# Tuning a nanobody against a dynein light chain

The target is a dynein light chain from Oligohymenophorea.

Target sequence: MENKDDRNKISVKGLDMTTDMEADAYEIALKALDRFSIEKDMAQYIKNEFDRLHEKYWHCIVGKQFGSSVTHDSKHYIYFYIGEMSFLLYRFG

Starting nanobody, numbered sequentially along the chain: QVQLQESGGGLVQAGGSLRLSCAASERISSIKSMGWFRQAPGREREFLAQIYISGGYTYYAESVKDRTTISRDNAKNTVYLEMNNLNADDTGIYFCAAADRFAVGRPSRYLYWGQGTQVTVSS

All structures and binding effects here are computed predictions that have not been tested in the lab.

Mutant 1. Q: What does Y57A do to the starting nanobody, whose CDR2 residue Y57 packs against the target's N8, I10, L30 and I82? A: The mutant outperforms the start in silico and becomes the template, the best design so far. A57 keeps only the L30 contact, while the binder's V104 shifts from the target's Y26 to A23. The tyrosine may have crowded this spot.

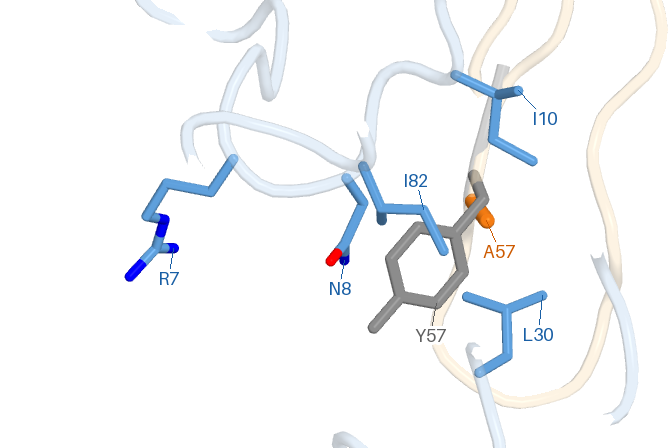
Y57A near target N8, I10, L30 and I82, with the old side chain gray, the new one orange and target residues blue. Each close-up shows one of several predicted models, with close polar atoms joined by dashes; a bond that most other predictions lack is treated as absent in the text.

Mutant 2. Q: The neighboring G56 only grazes the target's N8, so how does G56K fare? A: It scores below the template. Lysine also just brushes N8, and the binder's V104 regains target Y26. These contacts don't explain the drop, though the loop may need glycine's flexibility.

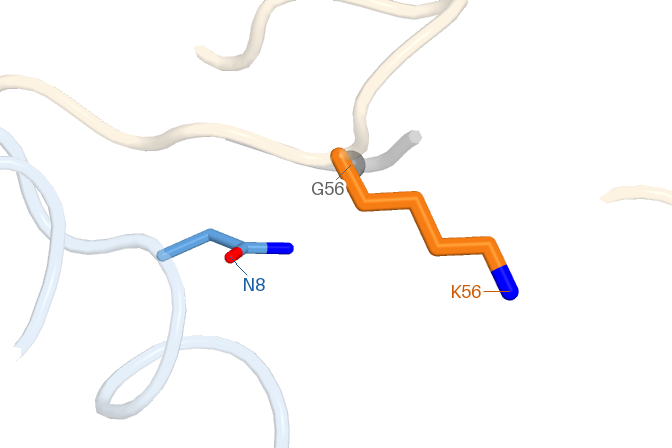
G56K beside target N8.

Mutant 3. Q: What about Y52D+G55H+F102V? In CDR2, Y52 lies against the target's E27 and L30, and G55's backbone hydrogen-bonds to N8. In CDR3, F102 touches target I10, Y26 and E27, with a backbone hydrogen bond to E27. A: The predicted effect is negative. H55 reaches L30 and D34, and the binder's K32 pairs with E27. However, D52 leaves E27, V102 leaves I10, the bond from position 55 to N8 disappears, and the binder's V104 loses its packing. Removing both aromatic rings may cost more than the new contacts repay.

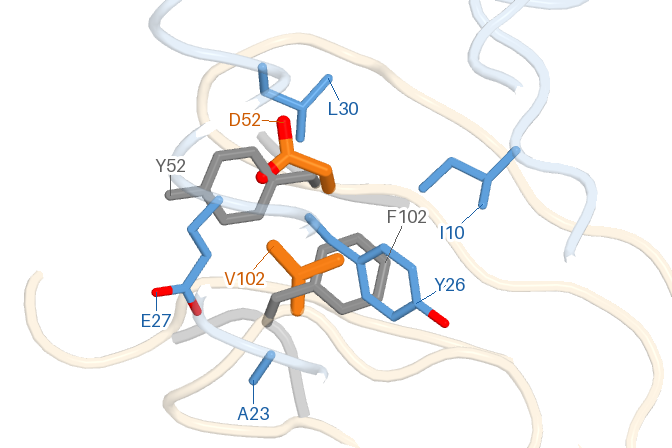
F102V and Y52D with target I10, A23, Y26, E27 and L30.

Mutant 4. Q: How does Y52T+V104G compare, given that Y52 touches the target's E27 and L30 and CDR3's V104 rests on T19, E22 and A23? A: It ranks worse. Neither smaller residue keeps a steady contact, although the binder's F102 picks up target A23. Lost packing along the target's helical surface is the likely cause.

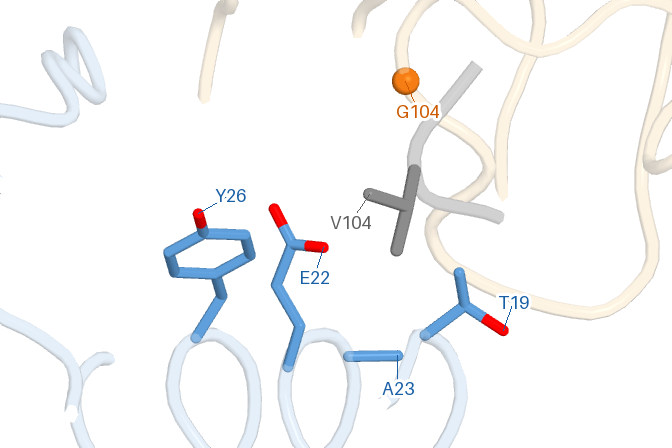
V104G with target T19, E22, A23 and Y26.

Mutant 5. Q: What happens with A57M+T58P? A57 touches the target's L30, and T58 in CDR2 forms backbone-to-backbone hydrogen bonds with N8 and I10. A: The result is a large predicted loss, with no reliable bound structure. Proline lacks a backbone NH and could disrupt that strand-like pairing, though methionine's bulk may contribute.

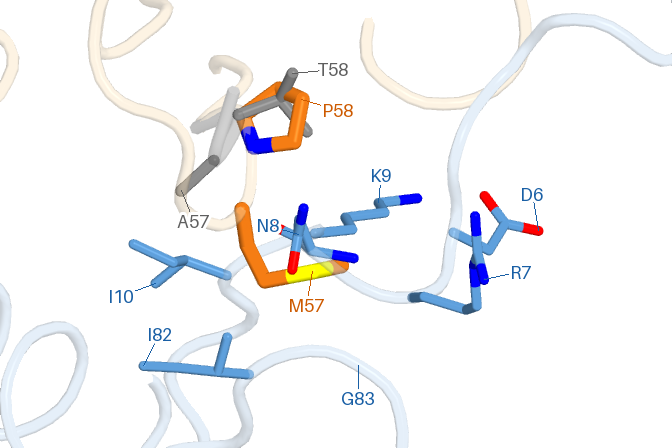
A57M and T58P overlaid on the template's pose, near target N8, K9, I10 and I82.

Mutant 6. Q: What does T58S alone do at this backbone pairing with the target's N8 and I10? A: It underperforms in silico. Serine keeps the bond to I10 but loses the one to N8. Threonine's branched side chain favors an extended backbone, which may keep the pairing aligned.

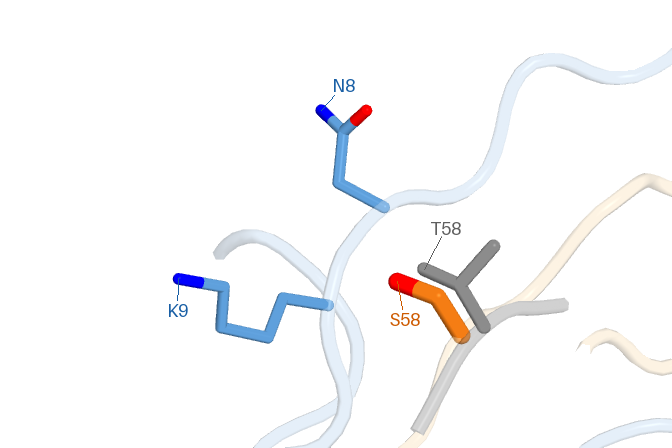
T58S beside target N8 and K9.

Mutant 7. Q: How about T58D+R109N, which changes both that pairing residue and the CDR3 arginine that forms a salt bridge with the target's D20? A: This mutant scores far below the template, and its placement on the target is uncertain. Aspartate is a poor strand former and asparagine cannot make a salt bridge, so either could be responsible.

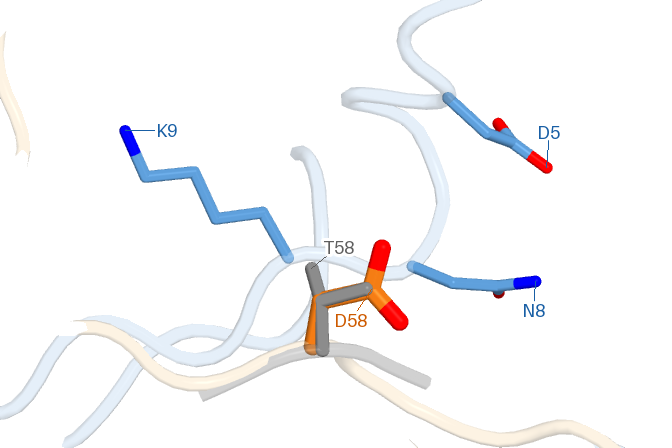
T58D overlaid on the template's pose, near target D5, N8 and K9.

Mutant 8. Q: What follows from Y52E+R109K, where Y52 packs against the target's E27 and L30 and R109 pairs with D20? A: It ranks far worse and yields no trustworthy complex. Lysine preserves the positive charge, whereas glutamate puts an acid near the target's E27. Repulsion is plausible, but lysine's shorter reach could also matter.

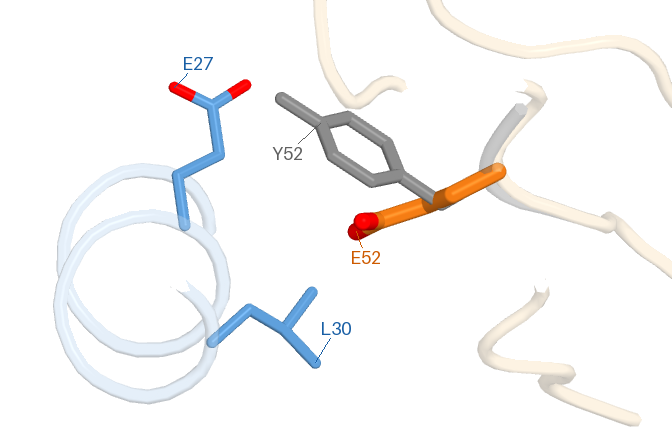
Y52E overlaid on the template's pose, near target E27 and L30.

Mutant 9. Q: Where does A57S+R101G+F102W land? A57 touches the target's L30, CDR3's R101 forms salt bridges with D24 and E27, and F102 sits against I10, Y26 and E27. A: The predicted effect is strongly negative, and no binding mode is modeled with confidence. Lost charge pairing, a larger ring or added polarity beside L30 could each play a part.

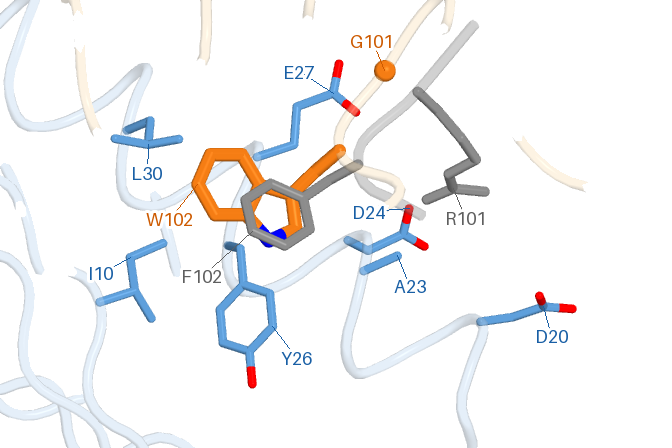
F102W and R101G with target I10, D24, Y26 and E27.

Mutant 10. Q: What does G55W+Y59M do in CDR2, where G55's backbone bonds to the target's N8 and Y59 leans on I10? A: It brings a predicted gain and becomes the template. W55 keeps the N8 bond, packs against L30 and K31, and hydrogen-bonds to D34. M59 touches both I10 and Y26. The binder's Y52 moves from E27 and L30 to I10, and its R101 lets go of D24. Broader nonpolar coverage of the helix probably helps, though neither substitution is tested alone.

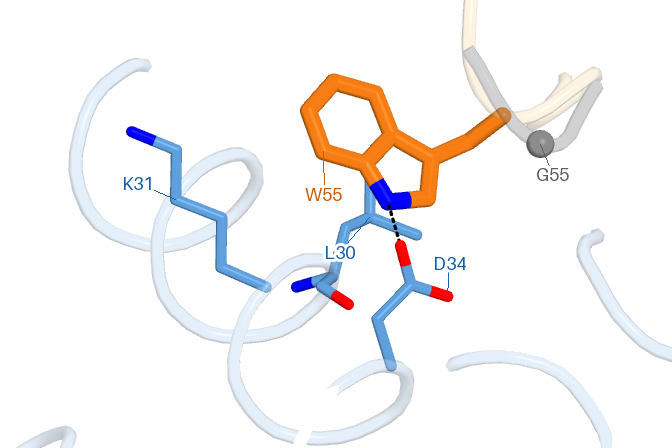
G55W with target L30, K31 and D34.

Mutant 11. Q: What is the effect of R109I, when R109 touches the target's T19 and pairs with D20? A: It scores below the template. Isoleucine still touches T19, and the binder's R106 gains a hydrogen bond there, but the salt bridge is gone and the binder's F102 loses target L30. Nonpolar packing seems a poor replacement for the charge pair.

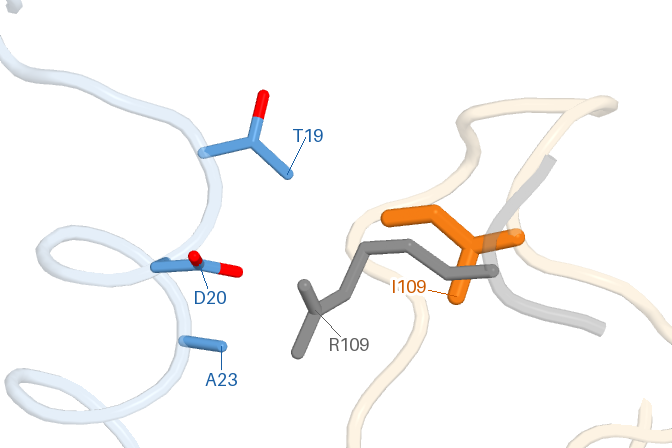
R109I with target T19, D20 and A23.

Mutant 12. Q: How does F102Y+A103G+L111Q fare in CDR3? F102 now touches the target's A23, Y26, E27 and L30, while A103 and L111 have no lasting target contact. A: The trio outperforms the template in silico and replaces it. Y102 touches only E27, G103 and Q111 stay off the target, and the binder's Y52 regains L30. The contacts offer no clear explanation, though a change in loop shape is possible.

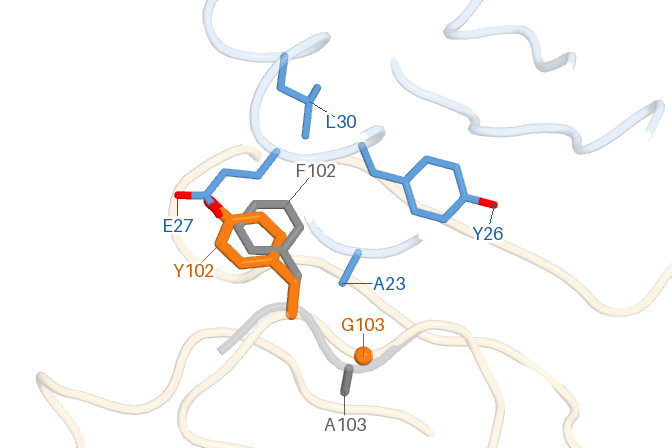
F102Y and A103G with target A23, Y26, E27 and L30.

Mutant 13. Q: What about Y52F+W55M+T58G? Y52 now packs against the target's I10, Y26 and L30, W55 covers L30, K31 and D34, and T58 pairs with N8 and I10. A: The mutant ranks far worse. F52 keeps the same partners, but M55 loses K31, G58 loses the N8 bond, and the binder's V104 leaves T19 and E22. The weakened backbone pairing echoes T58S, although the other substitutions may add to the cost.

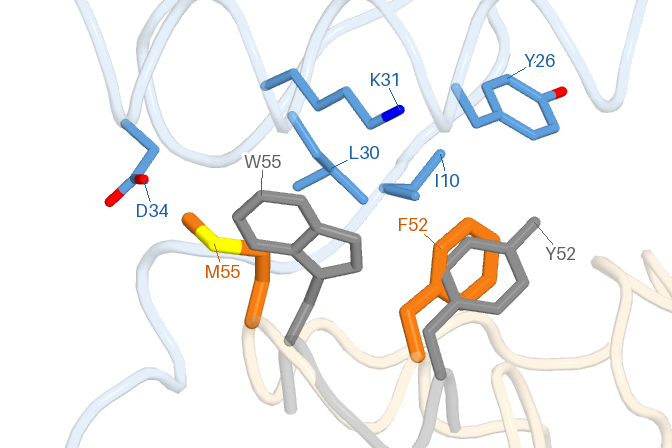
W55M and Y52F with target I10, Y26, L30, K31 and D34.

Mutant 14. Q: How does W55F+A57W+R109P compare? W55 covers the target's L30, K31 and D34, A57 now nestles against N8, I10 and L30, and R109 pairs with D20. A: It underperforms badly in silico, leaving no dependable structure to inspect. Tryptophan may overfill position 57, and proline cannot supply the salt bridge, but the effects cannot be separated.

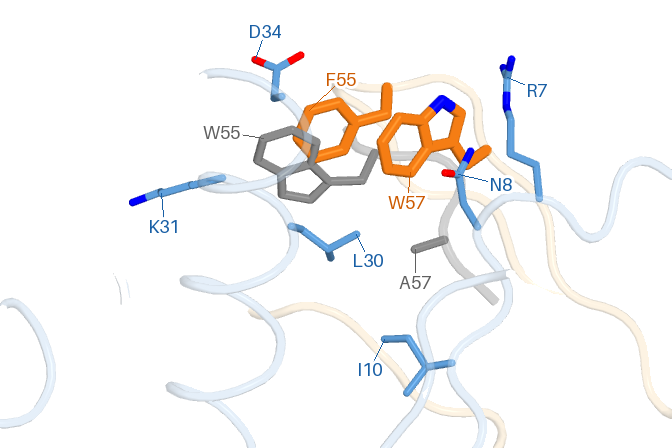
W55F and A57W with target N8, I10, L30, K31 and D34.

Mutant 15. Q: What does I31F do in CDR1, where the binder's I31 makes no steady target contact? A: The predicted effect is positive, and this mutant is the new template. F31 also stays off the target, but the binder's W55 gains packing on E27 and trades its packing on D34 for a hydrogen bond. The benefit is probably indirect, perhaps through the positioning of CDR2.

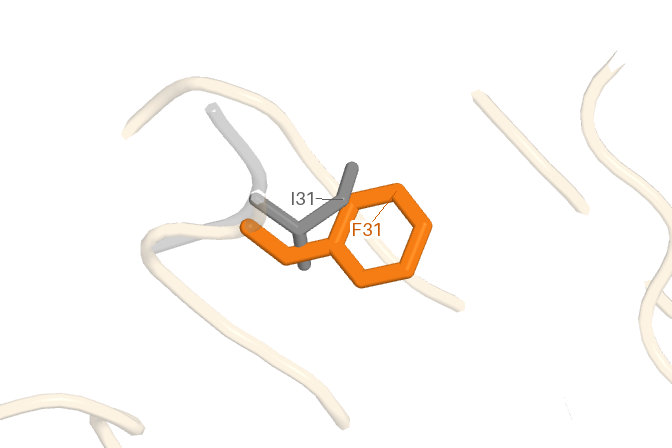
I31F, with no target residue close enough to be drawn.

Mutant 16. Q: What happens with V104Y, where valine sits against the target's T19, E22, A23 and Y26? A: It scores far below the template. Tyrosine keeps only E22 and A23. The binder's Y52 also loses Y26, and its W55 loses E27 and the D34 hydrogen bond. The ring appears too large for this site and may displace the wider interface.

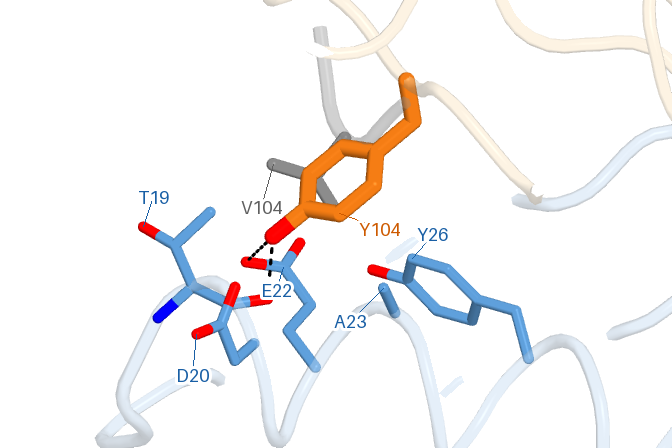
V104Y with target T19, E22, A23 and Y26.

Mutant 17. Q: How does Y52W+A57M fare, with Y52 on the target's I10, Y26 and L30, and A57 on N8 and L30? A: The pair gives a large predicted loss. W52 leaves I10 and L30 for A23 and E27, keeping Y26 and hydrogen-bonding to E27. M57 adds I10, while the binder's W55 loses E27 and packs on D34. Extra bulk may force a less favorable arrangement despite the new contacts.

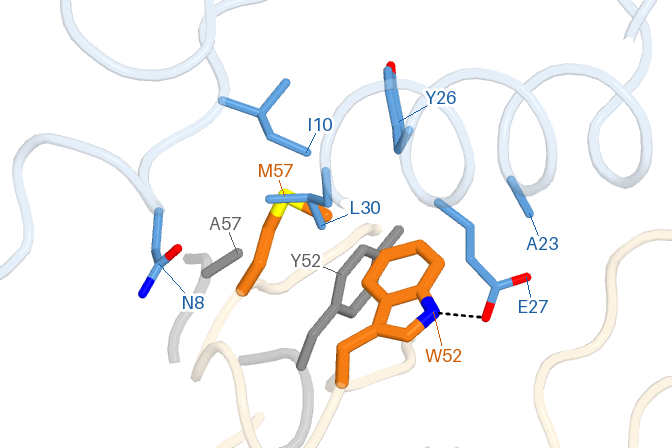
Y52W and A57M with target N8, I10, A23, Y26, E27 and L30.

The best design is mutant 15, carrying I31F+G55W+Y57A+Y59M+F102Y+A103G+L111Q. It ranks far better than the start in silico, and its interface is modeled with confidence.

Final sequence: QVQLQESGGGLVQAGGSLRLSCAASERISSFKSMGWFRQAPGREREFLAQIYISWGATMYAESVKDRTTISRDNAKNTVYLEMNNLNADDTGIYFCAAADRYGVGRPSRYQYWGQGTQVTVSS

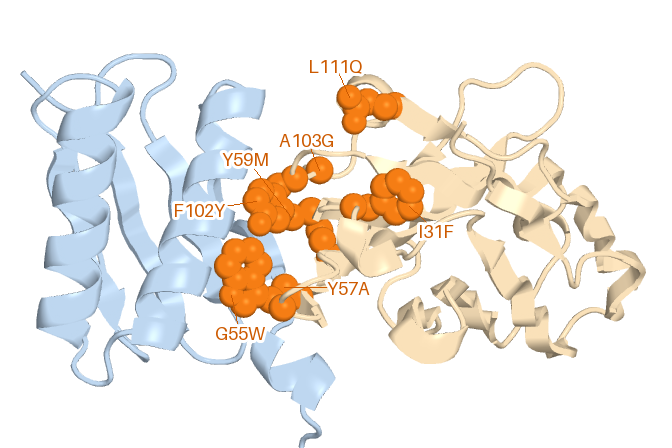
The final complex, with the target pale blue, the binder pale orange and side chains that differ from the start as orange spheres.

So what does this target want from a binder? In CDR2, the predictions favor threonine at 58 for backbone pairing with the target's N8 and I10, and a small residue such as alanine at 57. They also favor Y52 and M59 against the target's nonpolar patch around I10 and Y26, with W55 reaching along the helix from E27 to D34, although those three are only ever changed in combination.

In CDR3, the predictions favor a compact hydrophobic residue at 104 against the target's T19, E22, A23 and Y26, and arginine at 109 opposite D20. The best design also has tyrosine at 102 against target E27, and gains from the binder's F31 without any direct contact.

The modeled results argue against bulk at binder positions 57 and 104, replacing G56 with lysine, disturbing T58 or removing the charge at 109. More tentatively, they disfavor an acidic residue at 52 near the target's E27.